# Nanobody designs against a plant cyclin C-terminal domain-containing protein

Target, a cyclin C-terminal domain-containing protein from Mesangiospermae (possibly a single domain of it): MYMFIVRYLKAAMGNKELENMAFFYAELALVQYSMLVYYPSMTAAAAVYAARCSLGVNPLWSDILEYHTGLAEPQLLDCARRLMSLHSMAPESKQKAVYRKYSNPKLGAVALYSPDKKLLLV

Starting nanobody, numbered sequentially along the chain: QVQLVESGGGLVQAEGSLRLSCLVSGDTFSEGILGWYRQAPGKQREFVARIFSNGITLYADSVRGRFTISKDNSKKTLYLQMGSLQPEDTAVYYCRLNYYGNYWGQGTQVTVSS

Structure prediction before any mutation:
């Protein structure tokens, strides 16, 4: 998963903030047994997508990202919604280690973002 | 509906100062995460500064020490004080509110002449 995120972020010319946000979603996924239904490459692509949603980066999914991931935006939505749901529950979770780590200003405090409401709908 | 309106942009000489304002409608100002982004022609929109509801501030490395983000909850207004301006700071500056989604203003042009 880590290597795919690095590859996709390089392809998207992502900045430090996007990097921190994508890894936040990836680490949320790693502690969830239910996320094992996805290939690591799918979870990595969805983490980048969820990060772009939360940061308001447009387009949410580009031709470059589709080319490098092999995934169109509709294919990511189920996984990305699960990641966003994990984010929404993180402040109230008993397992707060990931949330606390990414609430640190040195990692951009990216966990403190509100989950994207549009992605959570449905 | 949340609406964000930026003001205070304009033309300024290098090493000059400018203060941007963003007036936010609605009830989510004090609870939301507020920020400034900018977009130069032909470039992607980039992060400039952010202020969290608890008062923590973050800055892009390129503006740290020159720009100051602040807010006034009673006036529902976000500010960006920009000092030591350089031509590379030329961009459209956007105000952003994050509160269960992202809300953007329409932008204000800042142009720094050499």
């Amino acid at each position: 998963m880590y290597m795919f995120i690095v590859r996709y972020l390089k392809a998207a010319m992502g900045n430090k903030e996007l990097e921190n946000m994508a890894f936040f979603y990836a680490e949320l996924a790693l502690v969830q047994y239910s996320m094992l239904v996805y290939y690591p490459s799918m979870t990595a692509a969805a983490a980048v997508y969820a990060a772009r949603c939360s940061l308001g980066v447009n387009p949410l999914w580009s031709d470059i990202l589709e080319y490098h991931t092999g995934l169109a935006e509709p294919q990511l939505l189920d996984c990305a919604r699960r990641l966003m749901s994990l984010h929404s529950m993180a402040p109230e979770s008993k397992q707060k280690a990931v949330y606390r780590k990414y609430s640190n200003p040195k990692l951009g405090a990216v966990a403190l973002y509100s989950p994207d409401k549009k992605l959570l709908l449905v | 509906q949340v609406q964000l309106v930026e003001s205070g942009g304009g033309l300024v000489q290098a090493e000059g100062s400018l203060r941007l304002s963003c007036l936010v409608s609605g009830d989510t100002f004090s609870e939301g995460i507020l920020g400034w982004y900018r977009q130069a022609p032909g470039k992607q929109r980039e992060f400039v500064a952010r202020i969290f509801s608890n008062g923590i501030t973050l800055y892009a490395d390129s503006v740290r020490g020159r720009f100051t983000i602040s807010k006034d909850n009673s006036k529902k207004t976000l500010y960006l004080q920009m000092g030591s301006l350089q031509p590379e700071d030329t961009a459209v500056y956007y105000c952003r509110l994050n509160y269960y989604g992202n809300y953007w203003g329409q932008g204000t042009q800042v142009t720094v002449s050499s």

All structures and changes in binding were computed, not measured.

## Isoleucine in place of Asn98, serine in place of Tyr103

Introducing isoleucine in place of Asn98 and serine in place of Tyr103, both in the binder's CDR3, lowered its predicted affinity. Neither this design nor the starting one had a reliable pose, so contacts could not explain the loss. The starting nanobody remained the current lead.

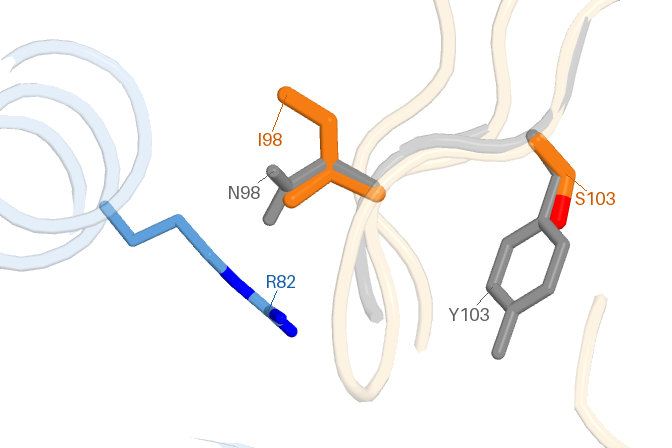
Isoleucine at 98 and serine at 103 with target Arg82, the old binder laid onto the new pose (old side chains gray, new orange, target blue). The close-ups each come from a single predicted structure, whose polar contacts are dashed; some don't hold up in repeat predictions, and the text doesn't count them.

## Lysine in place of Asn102

The effect of lysine in place of Asn102 on predicted binding was detrimental. A short, neutral amide in CDR3 became a long, positively charged side chain, but no dependable model showed what either touched. The edit was dropped.

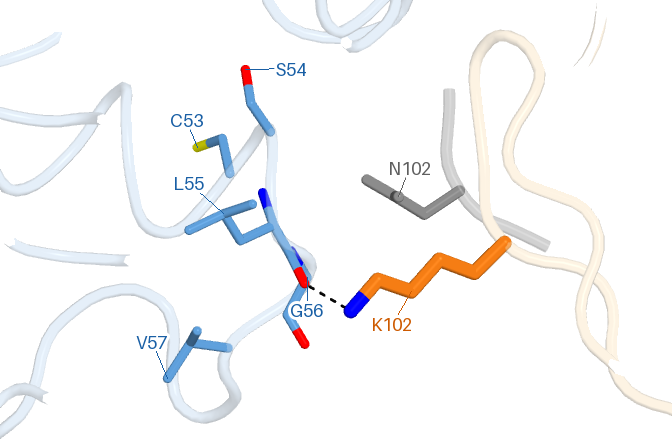
Lysine in place of Asn102, with target residues Cys53 through Val57.

## Valine in place of Tyr100

Valine in place of Tyr100 was worth a look because it impaired predicted binding. This CDR3 edit removed both an aromatic ring and a hydroxyl, though the pose stayed too uncertain to tell which mattered. Tyrosine was retained.

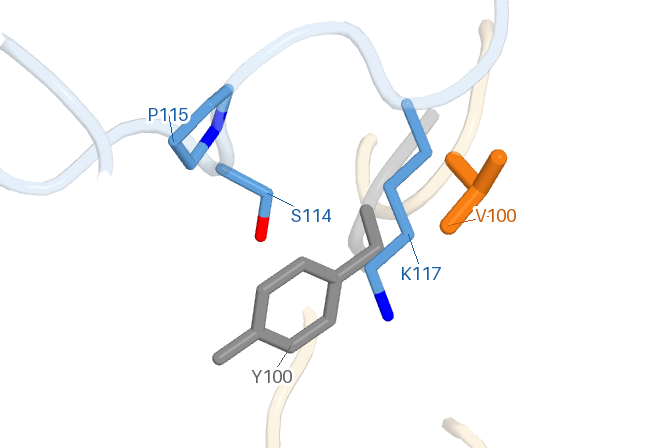
Valine in place of Tyr100, with target Ser114, Pro115 and Lys117.

## Isoleucine in place of Gly101

Isoleucine in place of Gly101 probably impaired binding, according to the prediction, and was set aside. Glycine permits backbone turns that branched residues resist, so CDR3 may have been strained. There was no reliable pose to check this against.

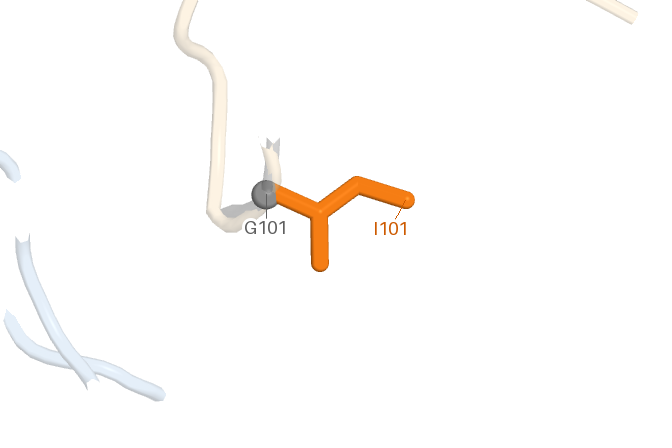
Isoleucine in place of Gly101, the old binder laid onto the new pose, with no target residue near enough to draw.

## Valine in place of Ile33

Valine in place of Ile33 versus the current lead: the predicted advantage went to the variant. The complex now had a credible pose, with this CDR1 residue resting against target Tyr113. Valine is one carbon smaller than isoleucine, which may have let the binder settle around the ring. This design became the current lead.

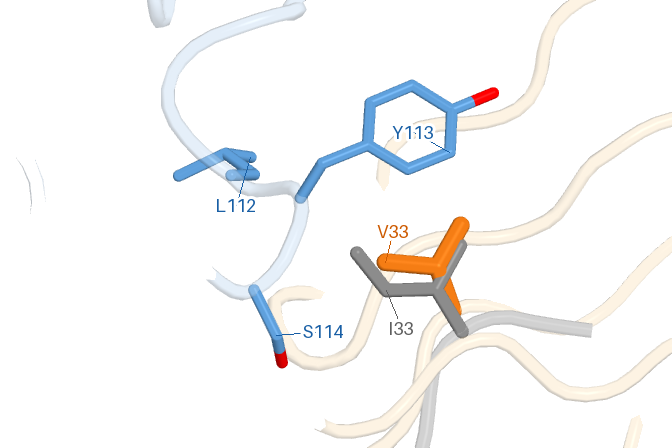
Valine in place of Ile33, with target Leu112, Tyr113 and Ser114.

## Leucine in place of Phe52, glutamate in place of Asn98

Introducing leucine in place of Phe52 and glutamate in place of Asn98 sharply lowered the binder's predicted affinity. In the current lead, Phe52 of CDR2 lay against target Ala109, Leu112 and Tyr113. Binder Asn98 also touched Tyr113 and hydrogen-bonded to the target backbone at Ser54 and Ser114.

The variant could not be placed reliably. Leucine offers less surface, and glutamate cannot donate hydrogen bonds as an amide does, so either could have been responsible. Both were discarded.

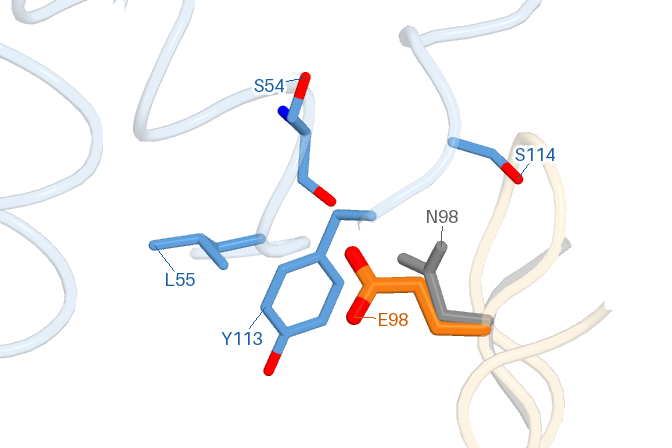
Glutamate in place of Asn98, the variant laid onto the earlier pose, with target Ser54, Leu55, Tyr113 and Ser114.

## Isoleucine in place of Arg50, threonine in place of Asn98

The combined effect of isoleucine in place of Arg50 and threonine in place of Asn98 on predicted binding was strongly detrimental. Arg50, in CDR2, had formed a salt bridge with target Glu17 and both hydrogen-bonded to and leaned on target Tyr113. Isoleucine can make neither polar interaction, and threonine may have been too short to reach Asn98's backbone partners. The pose became uncertain, the edits could not be judged separately, and neither was kept.

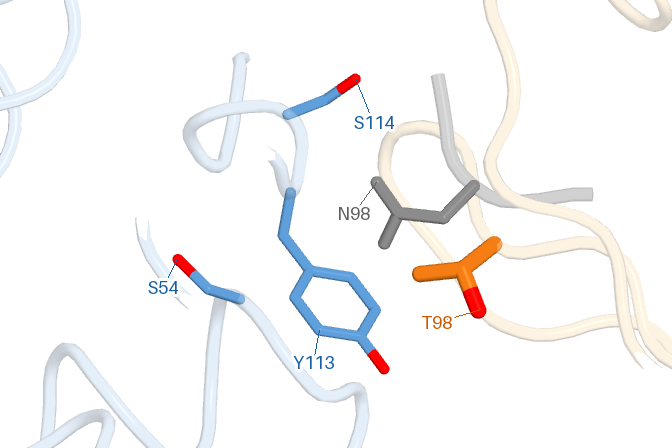
Threonine in place of Asn98, with target Ser54, Tyr113 and Ser114.

## Isoleucine in place of Val33, alanine in place of Leu58

Isoleucine in place of Val33 with alanine in place of Leu58 merited a look because the pair greatly impaired predicted binding. Val33 had touched target Tyr113, and Leu58 of CDR2 had covered target Pro105 and Gly108. No trustworthy pose remained. Isoleucine at 33 had already fared worse than valine, so alanine's share of the loss was unclear. The current lead stood.

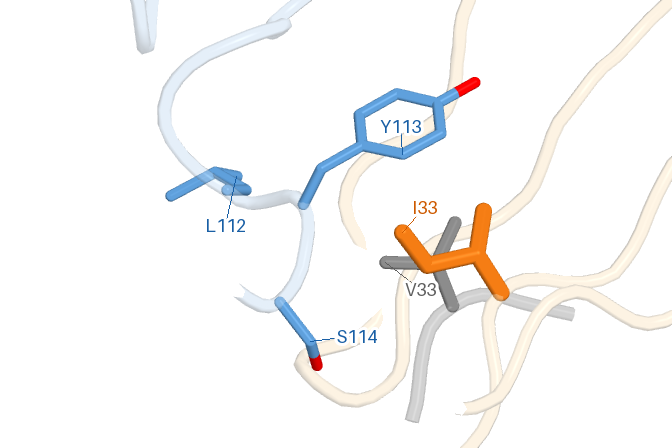
Isoleucine in place of Val33, with target Leu112, Tyr113 and Ser114.

## Isoleucine in place of Val33, asparagine in place of Leu58

Isoleucine in place of Val33 with asparagine in place of Leu58 probably impaired binding severely, as modelled. The pose was again unresolved. Asparagine is near leucine in size but polar, plausibly a poor match for target Pro105 and Gly108, although the edit at 33 obscured its effect. Neither edit went forward.

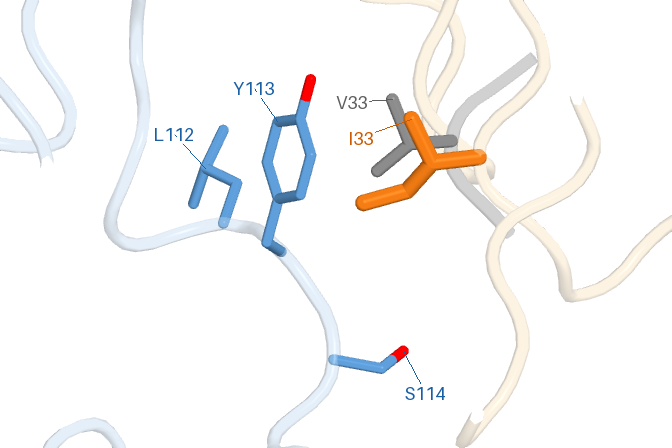
Isoleucine in place of Val33 in the Asn58 design, with target Leu112, Tyr113 and Ser114.

## Isoleucine in place of Phe52

Isoleucine in place of Phe52 versus the current lead: the predicted advantage stayed with the lead. Phenylalanine had spanned target Ala109, Leu112 and Tyr113, whereas the variant had no dependable pose. Together with the leucine design, this suggested that the patch needed a broad, flat ring and that hydrophobicity alone was not enough.

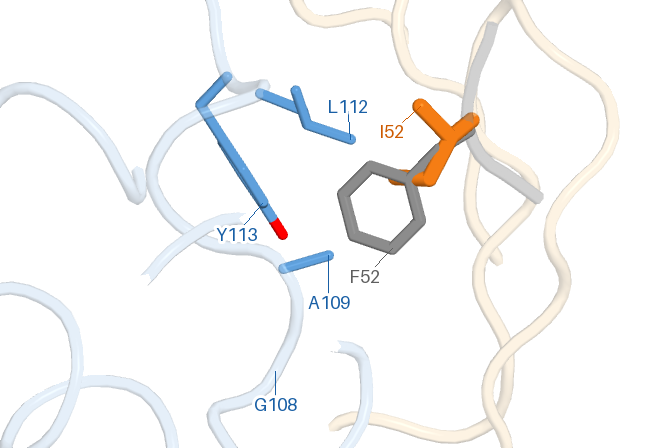
Isoleucine in place of Phe52, with target Gly108, Ala109, Leu112 and Tyr113.

## Serine in place of Tyr100

Introducing serine in place of Tyr100 greatly raised the binder's predicted affinity. Tyrosine had lain against target Ser114, Pro115 and Leu120, with its backbone hydrogen-bonded to Ser114. Serine instead hydrogen-bonded to target Asp116 and the backbone of Lys117, and nestled against that lysine. A small hydroxyl side chain apparently fitted this polar loop closely. Valine, tried on the starting design, had offered no hydroxyl.

Elsewhere, binder Arg96 gained a hydrogen bond to target Tyr113, and binder Tyr99 met target Ser114 and Lys117. The binder gave up Arg50's packing on Tyr113, Ile56's on Pro105, and Asn98's bond to the Ser114 backbone. This design became the current lead.

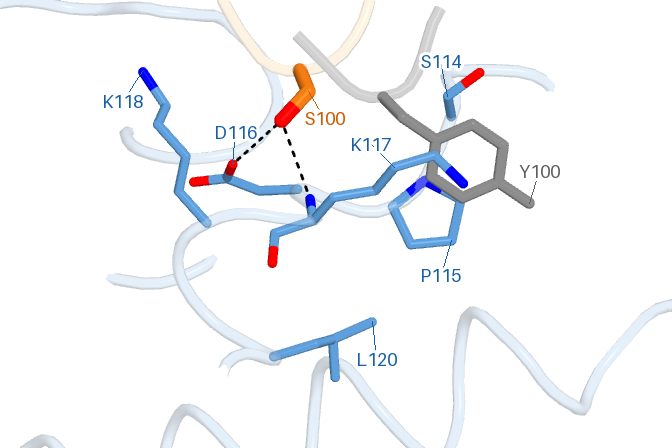
Serine in place of Tyr100, with target Ser114 through Lys118 and Leu120.

## Threonine in place of Ile56, leucine in place of Arg96

The effect of threonine in place of Ile56 and leucine in place of Arg96 on predicted binding was favorable. Ile56, in CDR2, had only grazed target Ser103, Pro105 and Leu112, while threonine sat against Leu112. Arg96, in CDR3, had hydrogen-bonded to target Tyr113 and the Leu55 backbone, while leucine made no lasting contact.

Binder Arg50 regained its packing on Tyr113, and the backbones of binder Glu31 and Ser100 bonded to target Ser114 and Lys118, respectively. Better overall seating may have outweighed the lost arginine bonds, but neither edit could be credited alone. Both were carried forward.

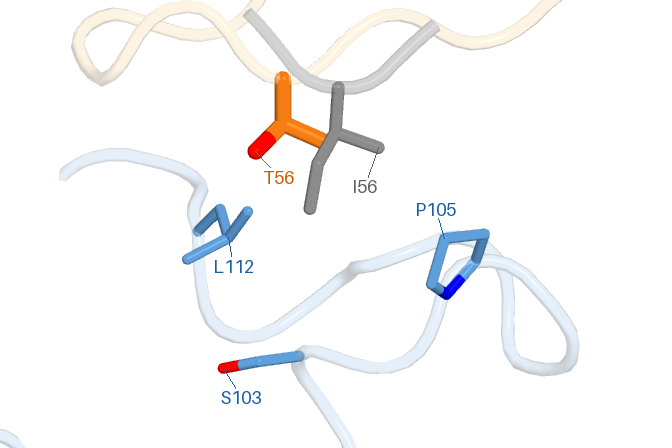
Threonine in place of Ile56, with target Ser103, Pro105 and Leu112.

## Serine in place of Leu58

Serine in place of Leu58 deserved a look because it badly impaired predicted binding. Leucine had covered target Pro105 and Gly108, whereas serine made no consistent contact. This isolated edit suggested that the spot needed nonpolar bulk, in keeping with the alanine and asparagine designs. Leucine stayed.

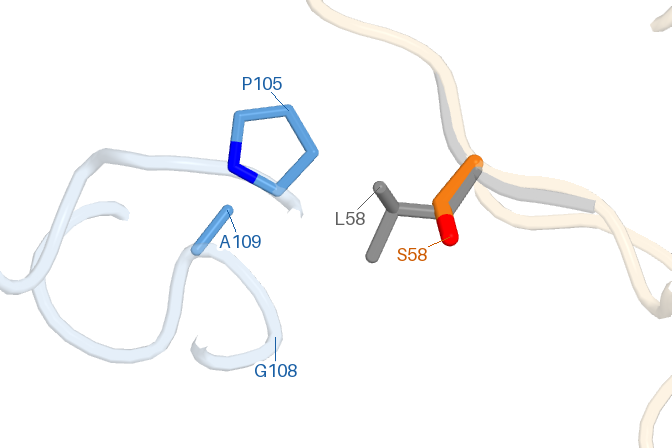
Serine in place of Leu58, with target Pro105, Gly108 and Ala109.

## Tyrosine in place of Glu31

Tyrosine in place of Glu31 probably made no difference to binding, going by the prediction. Both residues hydrogen-bonded to target Ser114 through their own backbone, which likely explained why the side chain at this CDR1 position mattered little. The current lead kept glutamate.

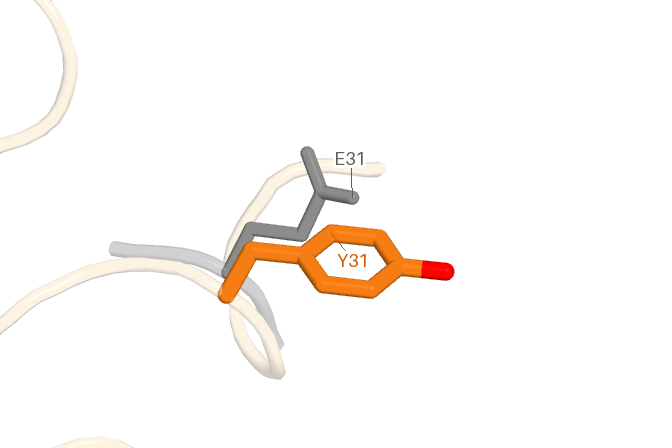
Tyrosine in place of Glu31, with no target residue near enough to draw.

## Tyrosine in place of Ser100

Tyrosine in place of Ser100 versus the current lead: a large predicted advantage to the lead. Serine had hydrogen-bonded to target Asp116, Lys117 and Lys118, while tyrosine merely rested on Lys117. Binder Glu31 also lost its bond to target Ser114, and binder Asn102 its packing on target Gly56. The ring seemed to hold the binder away from the surface, and the edit was rejected.

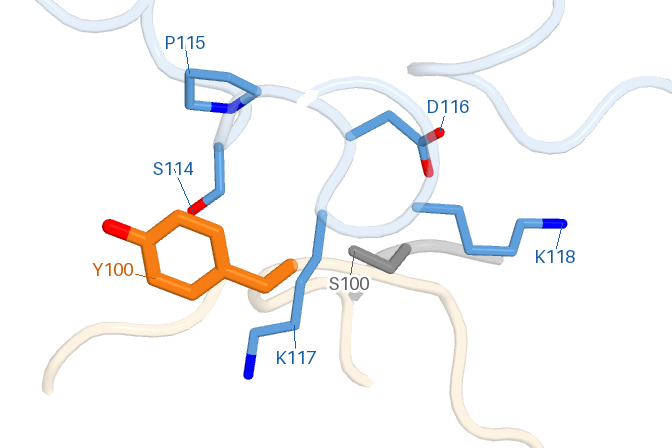
Tyrosine in place of Ser100, with target Ser114 through Lys118.

## Isoleucine in place of Asn98, tyrosine in place of Ser100

Introducing isoleucine in place of Asn98 and tyrosine in place of Ser100 steeply lowered predicted affinity. Asn98 had bonded to the target's Ser54 backbone and touched Tyr113, and Ser100 had gripped target Asp116 through Lys118. The variant had no reliable pose. Tyrosine alone had already caused a large drop, leaving isoleucine's contribution uncertain. Neither edit was adopted.

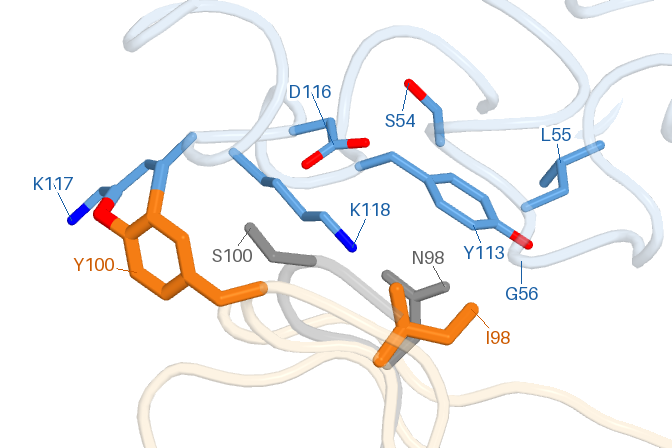
Isoleucine at 98 and tyrosine at 100, with target Ser54 through Gly56, Tyr113 and Asp116 through Lys118.

## The final design and the target's preferences

The best design carried Val33, Thr56, Leu96 and Ser100. It was predicted to bind far better than the starting nanobody, with a confidently modelled interface.

Final sequence: QVQLVESGGGLVQAEGSLRLSCLVSGDTFSEGVLGWYRQAPGKQREFVARIFSNGTTLYADSVRGRFTISKDNSKKTLYLQMGSLQPEDTAVYYCLLNYSGNYWGQGTQVTVSS

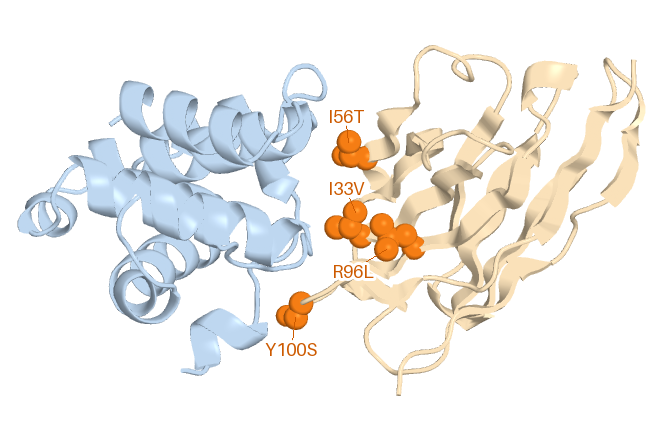
The final complex, target pale blue and binder pale orange, with side chains that differ from the start as orange spheres.

The predictions favored surrounding target Tyr113 with a compact valine at binder position 33, an aromatic ring at 52, arginine at 50 and asparagine at 98. The arginine also paired with target Glu17, and the asparagine bonded to the Ser54 backbone, though neither was edited alone. On either side, they favored leucine's nonpolar bulk at 58 over target Pro105 and Gly108, and a small hydroxyl at 100 against target Asp116 through Lys118.

Binder Thr56, Tyr99 and Asn102 completed the modelled interface, at target Leu112, Lys117 and Leu55–Gly56, respectively. Threonine at 56 and leucine at 96 were favored as a pair, and position 31 accepted glutamate or tyrosine. The predictions argued against isoleucine at 33, aliphatic replacements at 52, small or polar residues at 58 and tyrosine at 100. On the poorly resolved starting design, they also disfavored valine at 100, isoleucine at 101 and lysine at 102.